# Substitutions in a nanobody against a DUF503 family protein

Target, a DUF503 family protein from a Deltaproteobacteria bacterium: MWVAAGKIILDFYGNQNIKEKRHQMAALLADVHKEFNASAVEVADFDDLERCVIGLALAAGTEQGARSAMKRLLEHIDSNAFARVMVEDTDVFGYD

Starting design, a nanobody, with residues numbered sequentially along the chain as shown: EVQLVESGGGLVQAGGSLRLSCVASGITISTKVLAWYRQPPGNERDWVATIGSKLTSYADSVKGRFTVSRDNAKNTLYLQMNSLEPEDTATYYCWDGNNRIWGQGTLVTVSS

Folding the sequences together gives this model.
């Protein structure tokens, strides 16, 4: 059994207030949960209007499966988030 | 060179409808996350709507009245505005955050 984990930074292109940030975040996180069956949660920079830090996690049956699924998830976020996406860290962990 | 050109603005009565267009050149919009913003007279730009490859989002003030869409063959972004109110009066801009490019804007005036 394998777990892929990631930490990413979103630099939003133009939120004007916290309500806009919350709205865009809620839409993105709900989509990630639904389409990838993955955990996605804001973990830092909650009060920053232009930036957030997201933690990601998903499980797979193989190491390559975990790596491939994380890659597809990051590509999906990049094509749907109204933000510049920067990957800070990713890892894959094996559990016997 | 990346350019965004808005059109379709004008004067409309409250309760009316208007469709704005944003024609892009220098980028392929099918792979980009794009947005509509508006700037009411004397105020800052406010976010209106965002469209990604599969995901759309709207500000609460326009949800249910405005619809964002794209025509990839024409490389054009649209904003359909229904049930217009005087507070929707603003200059409307399309925005490519990846290249940090604004269009020139198109003025929408909603009279009561």
């Amino acid at each position: 059994m394998w777990v892929a984990a990631g930490k990413i930074i979103l630099d939003f292109y133009g939120n004007q207030n916290i309500k806009e940030k919350r709205h865009q975040m809620a839409a993105l996180l709900a989509d990630v949960h639904k389409e990838f069956n993955a955990s996605a949660v804001e973990v830092a920079d909650f009060d920053d209007l232009e930036r957030c830090v997201i933690g990601l996690a998903l499980a797979a049956g193989t190491e390559q499966g975990a790596r491939s699924a994380m890659k597809r998830l990051l590509e999906h976020i990049d094509s749907n988030a109204f933000a510049r996406v920067m990957v800070e860290d990713t890892d894959v962990f094996g559990y016997d | 060179e990346v350019q965004l050109v808005e059109s379709g603005g004008g004067l409309v009565q409250a309760g009316g409808s208007l469709r704005l267009s944003c024609v892009a050149s220098g980028i392929t919009i099918s792979t980009k996350v794009l947005a509509w913003y508006r700037q009411p007279p004397g105020n800052e730009r406010d976010w209106v709507a965002t469209i990604g490859s599969k995901l759309t989002s709207y500000a609460d003030s326009v949800k249910g009245r405005f619809t964002v869409s794209r025509d990839n063959a024409k490389n054009t972004l649209y904003l359909q505005m229904n049930s217009l109110e005087p507070e929707d009066t603003a200059t409307y801009y399309c925005w490519d955050g990846n290249n940090r490019i604004w269009g020139q804007g198109t003025l929408v005036t909603v009279s009561s």

Everything below about structure and binding comes from computational prediction; none of it was measured.

## CDR2 and the target's 78–83 stretch

The first mutant carried two substitutions to the starting design: serine 53 to glutamate and glycine 97 to serine. Ser53, in CDR2, hydrogen-bonded with target Ser79 and Asn80 through both its side chain and its backbone. Gly97, in CDR3, made only slight contact with target Tyr13 and Phe82. Binding of this double mutant was predicted to be weaker than that of the incumbent, which stayed the starting design. The model could not place the mutant reliably, so its new contacts are unknown. Glutamate's extra size and charge may have suited the spot poorly, but the two changes were not separated.

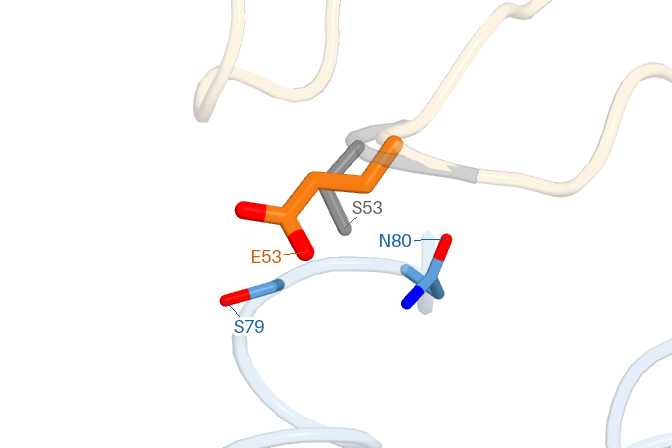
Close-up of serine 53 to glutamate, with the old side chain in gray, the new one in orange and target residues Ser79 and Asn80 in blue. Throughout, dashed lines are the polar contacts of just the one model drawn; a bond that most other predictions lack is treated as absent in the text.

The next mutant changed leucine 55 to proline, also in CDR2. Leu55 packed against target Ala27, Leu28, Asp31 and Asn80, and its backbone hydrogen-bonded to Asn80. Per the model, the substitution probably impaired recognition of the target, and the incumbent was kept. No trustworthy placement came out for Pro55. Proline has no backbone NH to offer and is more rigid than leucine, either of which could have upset this stretch.

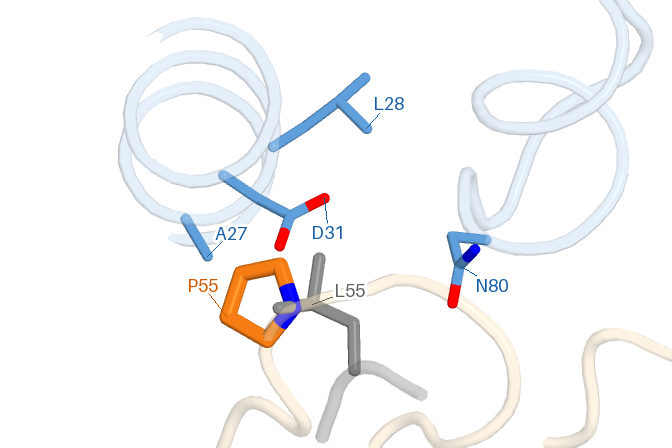
Close-up of leucine 55 to proline, the mutant laid onto the earlier design's pose, with target residues Ala27, Leu28, Asp31 and Asn80.

Then came serine 53 to glycine, at the position whose serine hydrogen-bonded to target Ser79 and Asn80. When it was introduced into the incumbent, predicted binding improved by a large margin, and this mutant became the new incumbent. Gly53 only brushed target Ser79, Asn80 and Ala81, so the gain did not come from its own contacts. The whole binder shifted instead: Val33 now packed on target Tyr13, and Tyr37 on Gln16 and Glu20, while Val33 lost Asn80 and Ala81 and Ala35 lost Phe82. Perhaps the missing side chain allowed that shift, though the contacts alone don't account for so large an effect.

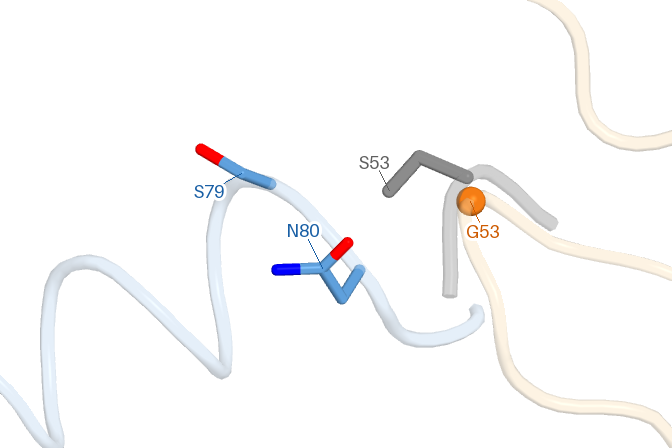
Close-up of serine 53 to glycine, the old binder laid onto the new pose, with target residues Ser79 and Asn80.

Next door, glycine 52 was changed to arginine. Gly52 had only grazed target Asn80, Ala81 and Phe82. The Arg52 mutant was predicted to bind the target more strongly than the incumbent, and it took over that role. The arginine side chain hydrogen-bonded to the backbone of target Asp78, Ser79 and Ala81 and packed along Ser79 to Phe82. In CDR3, Trp95 now packed on target Tyr13 and Asn98 hydrogen-bonded to it, while Leu55 gave up its backbone hydrogen bonds with Asn80. A long, polar side chain reaching exposed backbone is a plausible reason for the gain.

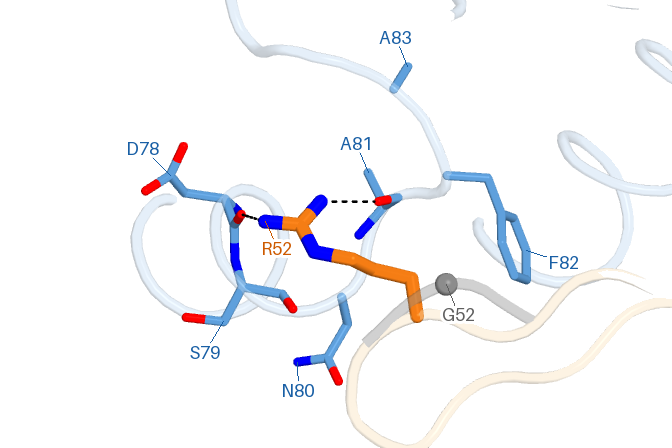
Close-up of glycine 52 to arginine, with target residues Asp78, Ser79, Asn80, Ala81, Phe82 and Ala83.

## CDR2 from position 52 to position 57

The following mutant combined arginine 52 to glycine with serine 57 to asparagine. Arg52 held the contacts just described. Ser57, at the far end of CDR2, hydrogen-bonded through its side chain to the backbone of target His23 and Gln24 and packed on Gln24 and Phe82. Per the model, the pair probably impaired recognition severely, so the incumbent stood. Neither new residue could be placed with confidence. Losing the arginine's polar reach probably hurt, given the predicted gain when it went in, but the share due to Asn57 is unresolved.

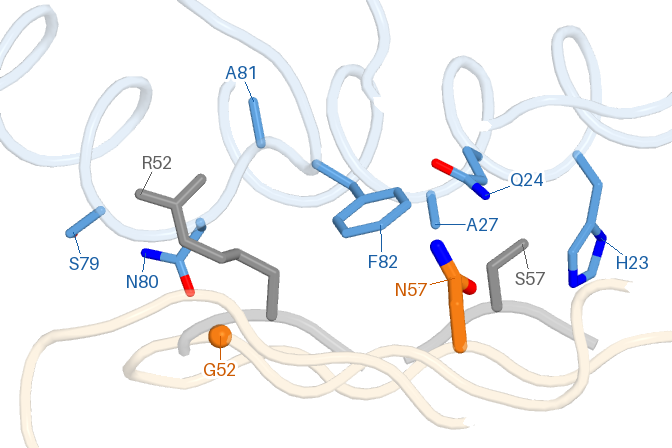
Close-up of arginine 52 to glycine and serine 57 to asparagine, with target residues His23, Gln24, Ala27, Ser79, Asn80, Ala81 and Phe82.

Leucine 55 to alanine was a single substitution. In the incumbent, Leu55 packed on target Leu28, Asp31, Asn80 and Phe82. When alanine replaced it, predicted binding declined sharply, and the incumbent was retained. The model gave no dependable position for Ala55. The likely reason is lost hydrophobic bulk: alanine is too short to fill the space leucine did.

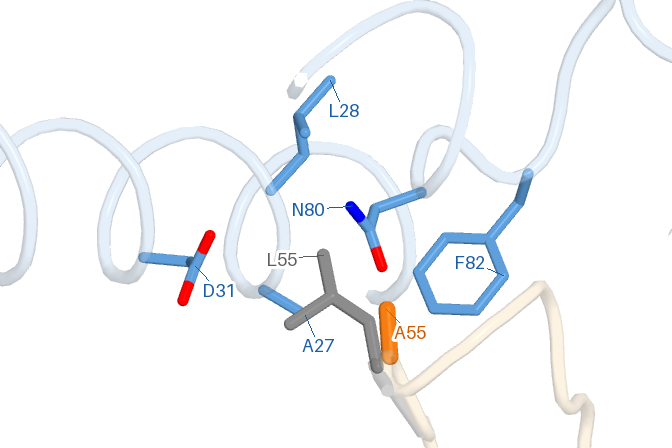
Close-up of leucine 55 to alanine, the mutant laid onto the earlier design's pose, with target residues Ala27, Leu28, Asp31, Asn80 and Phe82.

Glycine 53 to aspartate put a side chain back where Gly53 lightly touched target Ser79 and Asn80. The Asp53 mutant was predicted to bind far more weakly than the incumbent, which did not change. Its interface was too uncertain to read. As with glutamate here earlier, a charged side chain in place of a small residue seems unwelcome, although that earlier mutant carried a second change.

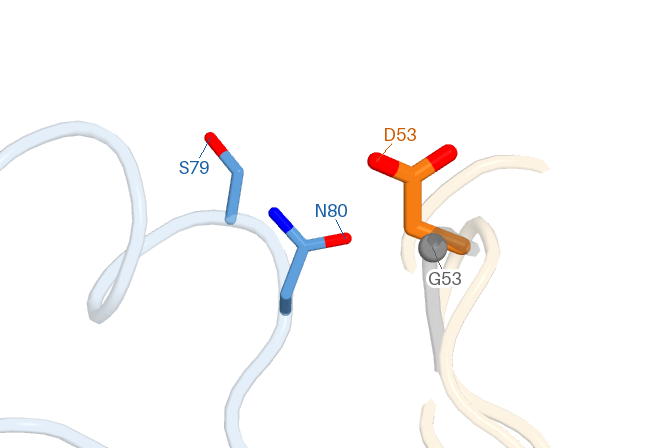
Close-up of glycine 53 to aspartate, the mutant laid onto the earlier design's pose, with target residues Ser79 and Asn80.

Serine 57 to tyrosine replaced the small residue bonded to the backbone of target His23 and Gln24. Per the model, this probably impaired recognition badly, and the incumbent held its place. No clear arrangement emerged for Tyr57. Tyrosine keeps a hydroxyl but carries it on a large ring, so size is the likelier problem.

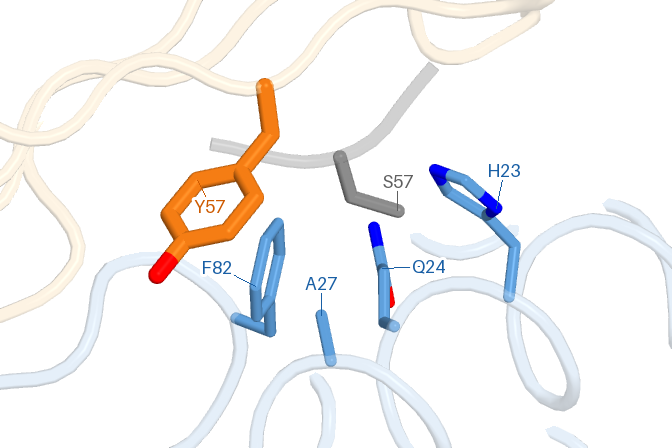
Close-up of serine 57 to tyrosine, with target residues His23, Gln24, Ala27 and Phe82.

## CDR1 and the middle of CDR2

Another double mutant paired lysine 32 to asparagine, in CDR1, with isoleucine 51 to threonine, in CDR2. Lys32 had no steady contact with the target, and Ile51 only grazed target Phe82. When both were introduced into the incumbent, predicted binding improved, and both were carried forward in a new incumbent. Yet Asn32 still touched nothing steadily, Thr51 still only grazed Phe82, and Arg52 lost its hydrogen bond to the backbone of Ser79. The contacts don't explain the gain, nor can it be assigned to either change.

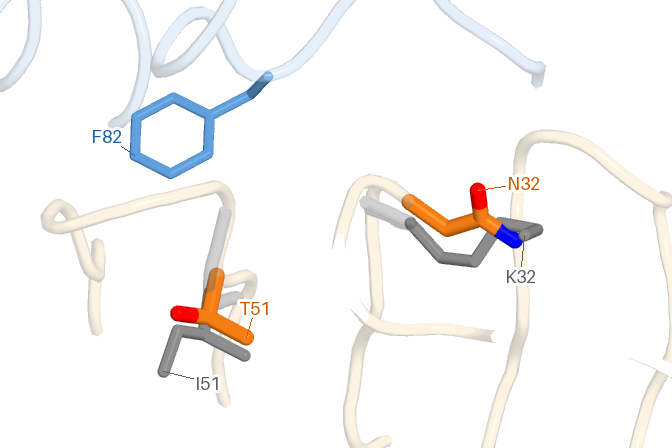
Close-up of isoleucine 51 to threonine and lysine 32 to asparagine, with target residue Phe82.

Threonine 50 to alanine was then combined with serine 57 to glycine. Thr50 hydrogen-bonded to target Gln24 and packed on Gln24 and Phe82; Ser57 kept its bonds to the backbone of His23 and Gln24. Binding of this mutant was predicted to be much weaker than the incumbent's, so neither change was kept. Ala50 merely skimmed Gln24 and Phe82, and Gly57 skimmed Ala27 and Phe82. Arg52 also lost its packing on Ala81, and Asn98 its hydrogen bond to Tyr13. Both substitutions removed a hydroxyl, which fits the lost hydrogen bonds, but their shares can't be separated.

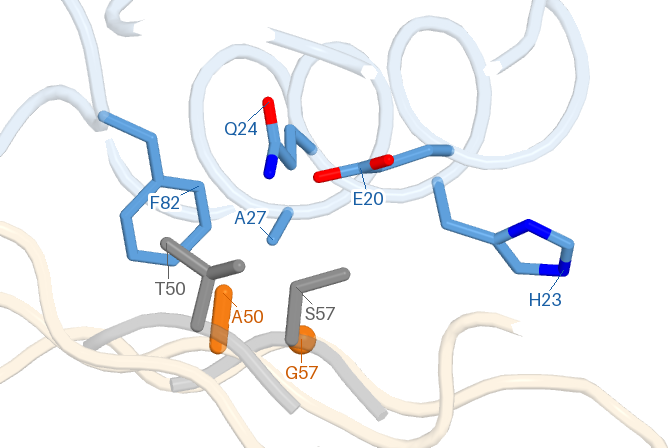
Close-up of serine 57 to glycine and threonine 50 to alanine, with target residues Glu20, His23, Gln24, Ala27 and Phe82.

Threonine 50 to methionine tested the same position alone, again replacing the residue bonded to Gln24. Per the model, it probably impaired recognition, and the incumbent remained. Met50 still packed on target Gln24 and Phe82, but the hydrogen bond to Gln24 was gone, as were those from Tyr37 to Glu20 and from Asn98 to Tyr13. Methionine offers bulk without a hydroxyl, so packing alone was apparently not enough.

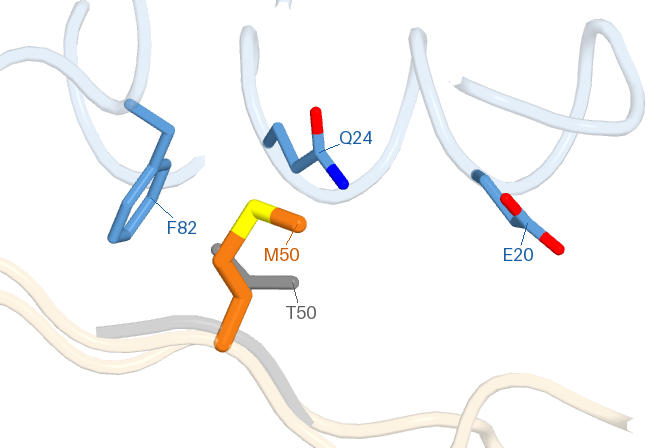
Close-up of threonine 50 to methionine, with target residues Glu20, Gln24 and Phe82.

Valine 33 to methionine, in CDR1, came together with leucine 55 to asparagine. Val33 packed on target Tyr13 and Phe82, and Leu55 on Leu28, Asp31, Asn80 and Phe82. When the pair was introduced into the incumbent, predicted binding fell heavily, and the incumbent survived. Neither replacement could be located reliably. A polar asparagine is a poor stand-in for leucine in a largely greasy contact, though Met33 may have contributed.

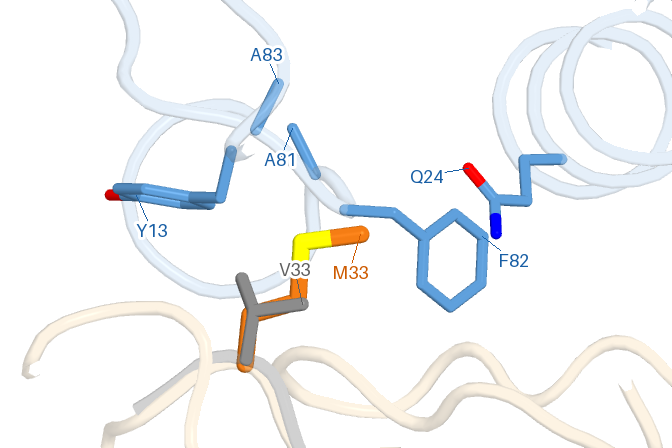
Close-up of valine 33 to methionine, the mutant laid onto the earlier design's pose, with target residues Tyr13, Gln24, Ala81, Phe82 and Ala83.

## CDR2 at positions 53, 55 and 57

Serine 57 to histidine again replaced the residue bonded to the backbone of target His23 and Gln24. The His57 mutant was predicted to bind much more weakly than the incumbent, which was left unchanged. Its contacts could not be resolved. Histidine is polar but much larger than serine, so crowding is again a reasonable guess.

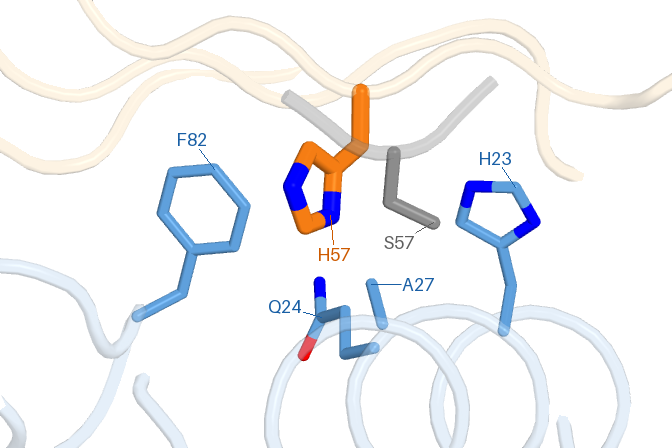
Close-up of serine 57 to histidine, with target residues His23, Gln24, Ala27 and Phe82.

Glycine 53 to arginine was joined with leucine 55 to tryptophan. Gly53 lightly touched target Ser79 and Asn80, while Leu55 filled its usual place against Leu28, Asp31, Asn80 and Phe82. Per the model, the two together probably impaired recognition severely, and the incumbent was kept. The mutant's pose was too uncertain to interpret. Both new side chains are far bulkier than the old ones, but which did more harm is unknown.

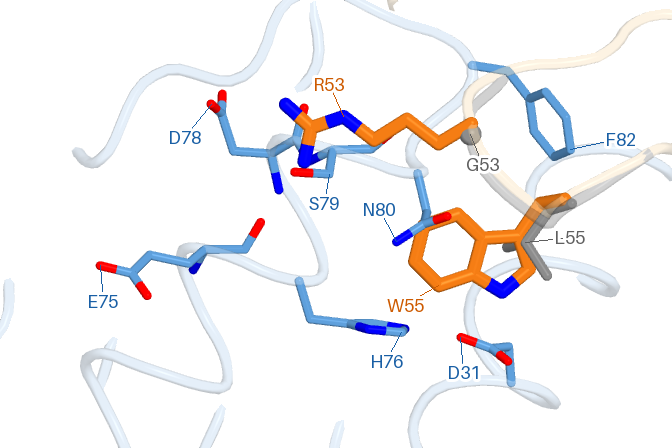
Close-up of leucine 55 to tryptophan and glycine 53 to arginine, the mutant laid onto the earlier design's pose, with target residues Asp31, Glu75, His76, Asp78, Ser79, Asn80 and Phe82.

Serine 57 to tryptophan put the largest natural side chain where serine had bonded to the backbone of target His23 and Gln24. When it was introduced into the incumbent, predicted binding declined greatly, and the incumbent stayed. Trp57 had no reliable placement. Its size, and the loss of serine's hydroxyl, both probably counted against it.

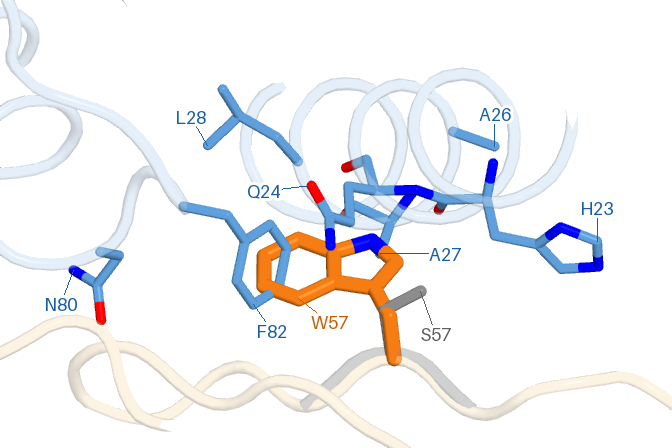
Close-up of serine 57 to tryptophan, the mutant laid onto the earlier design's pose, with target residues His23, Gln24, Ala26, Ala27, Leu28, Asn80 and Phe82.

## CDR1 and CDR3 around target Tyr13

Valine 33 to glycine stripped away the side chain that packed on target Tyr13 and Phe82. Binding was predicted to be weaker than the incumbent's, so Val33 stayed. Gly33 scarcely met either residue. Arg52 gained a hydrogen bond and packing on Tyr13, but Leu55 lost Phe82, and Ser57 lost its bond to the His23 backbone and its packing on Gln24. Glycine's lack of hydrophobic surface is the simplest explanation.

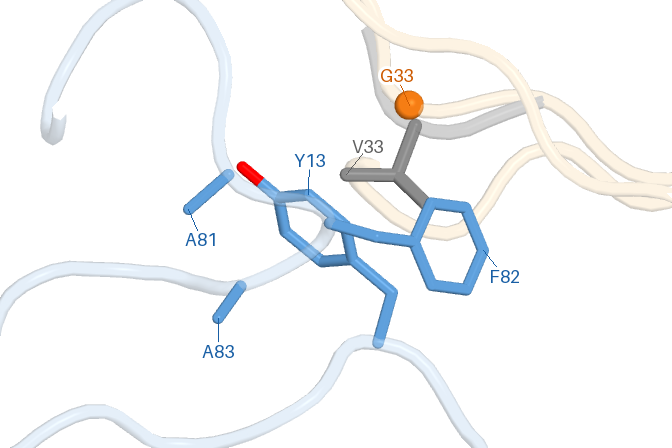
Close-up of valine 33 to glycine, with target residues Tyr13, Ala81, Phe82 and Ala83.

Glycine 97 to valine added a side chain in CDR3, where Gly97 just touched target Tyr13. Per the model, it probably impaired recognition badly, and the incumbent was not replaced. Val97 did pack on Tyr13, but Trp95 lost its packing there and Asn98 lost both its packing and its hydrogen bond. The added bulk may have displaced these neighbors.

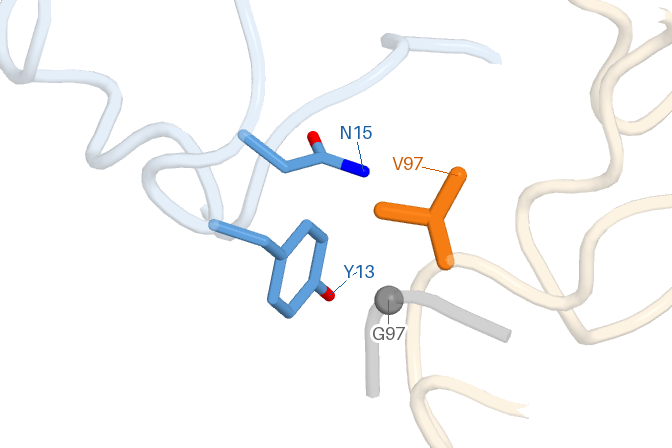
Close-up of glycine 97 to valine, with target residues Tyr13 and Asn15.

The overall best is therefore the mutant with asparagine 32, threonine 51, arginine 52 and glycine 53, predicted to bind far better than the starting design: EVQLVESGGGLVQAGGSLRLSCVASGITISTNVLAWYRQPPGNERDWVATTRGKLTSYADSVKGRFTVSRDNAKNTLYLQMNSLEPEDTATYYCWDGNNRIWGQGTLVTVSS

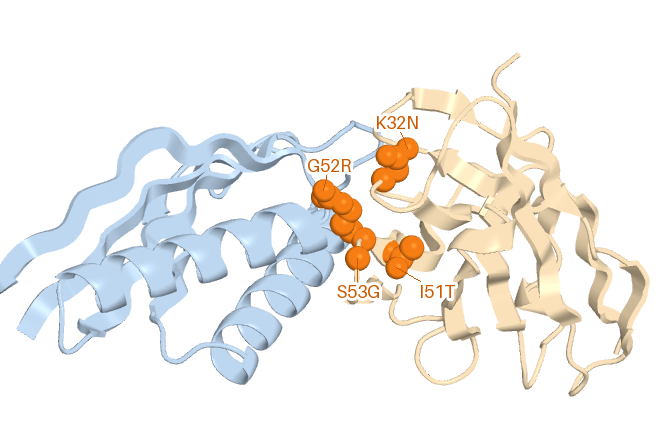
The whole final complex, with the target in pale blue, the binder in pale orange and the side chains that differ from the start as orange spheres.

## What this target wants from a binder

The predictions favor a CDR2 that does most of the work. Position 52 wants a long, polar, positively charged side chain that can reach the backbone around target Asp78 to Ala83; arginine was predicted to beat glycine. Beside it, position 53 wants glycine: serine and aspartate were each predicted to be worse, and glutamate and arginine fared poorly in double mutants.

Position 55 wants leucine, a mid-sized hydrophobic side chain against target Leu28, Asp31, Asn80 and Phe82. Alanine and proline both lost out alone; asparagine and tryptophan did so only in company. Position 57 wants a small residue with a hydroxyl, bonded to the backbone of His23 and Gln24. Tyrosine, histidine and tryptophan should be avoided, and asparagine and glycine look doubtful, though each was tried only alongside another change. At position 50, threonine's mix of packing and a hydrogen bond to Gln24 was favored over methionine, and probably over alanine.

Around target Tyr13, position 33 wants valine's modest hydrophobic bulk rather than glycine, with methionine unresolved. Position 97 is best left as glycine, since valine was predicted to cost the contacts of Trp95 and Asn98; serine there was never tested alone. Asparagine 32 and threonine 51 are worth keeping as a pair, but the contacts don't show why.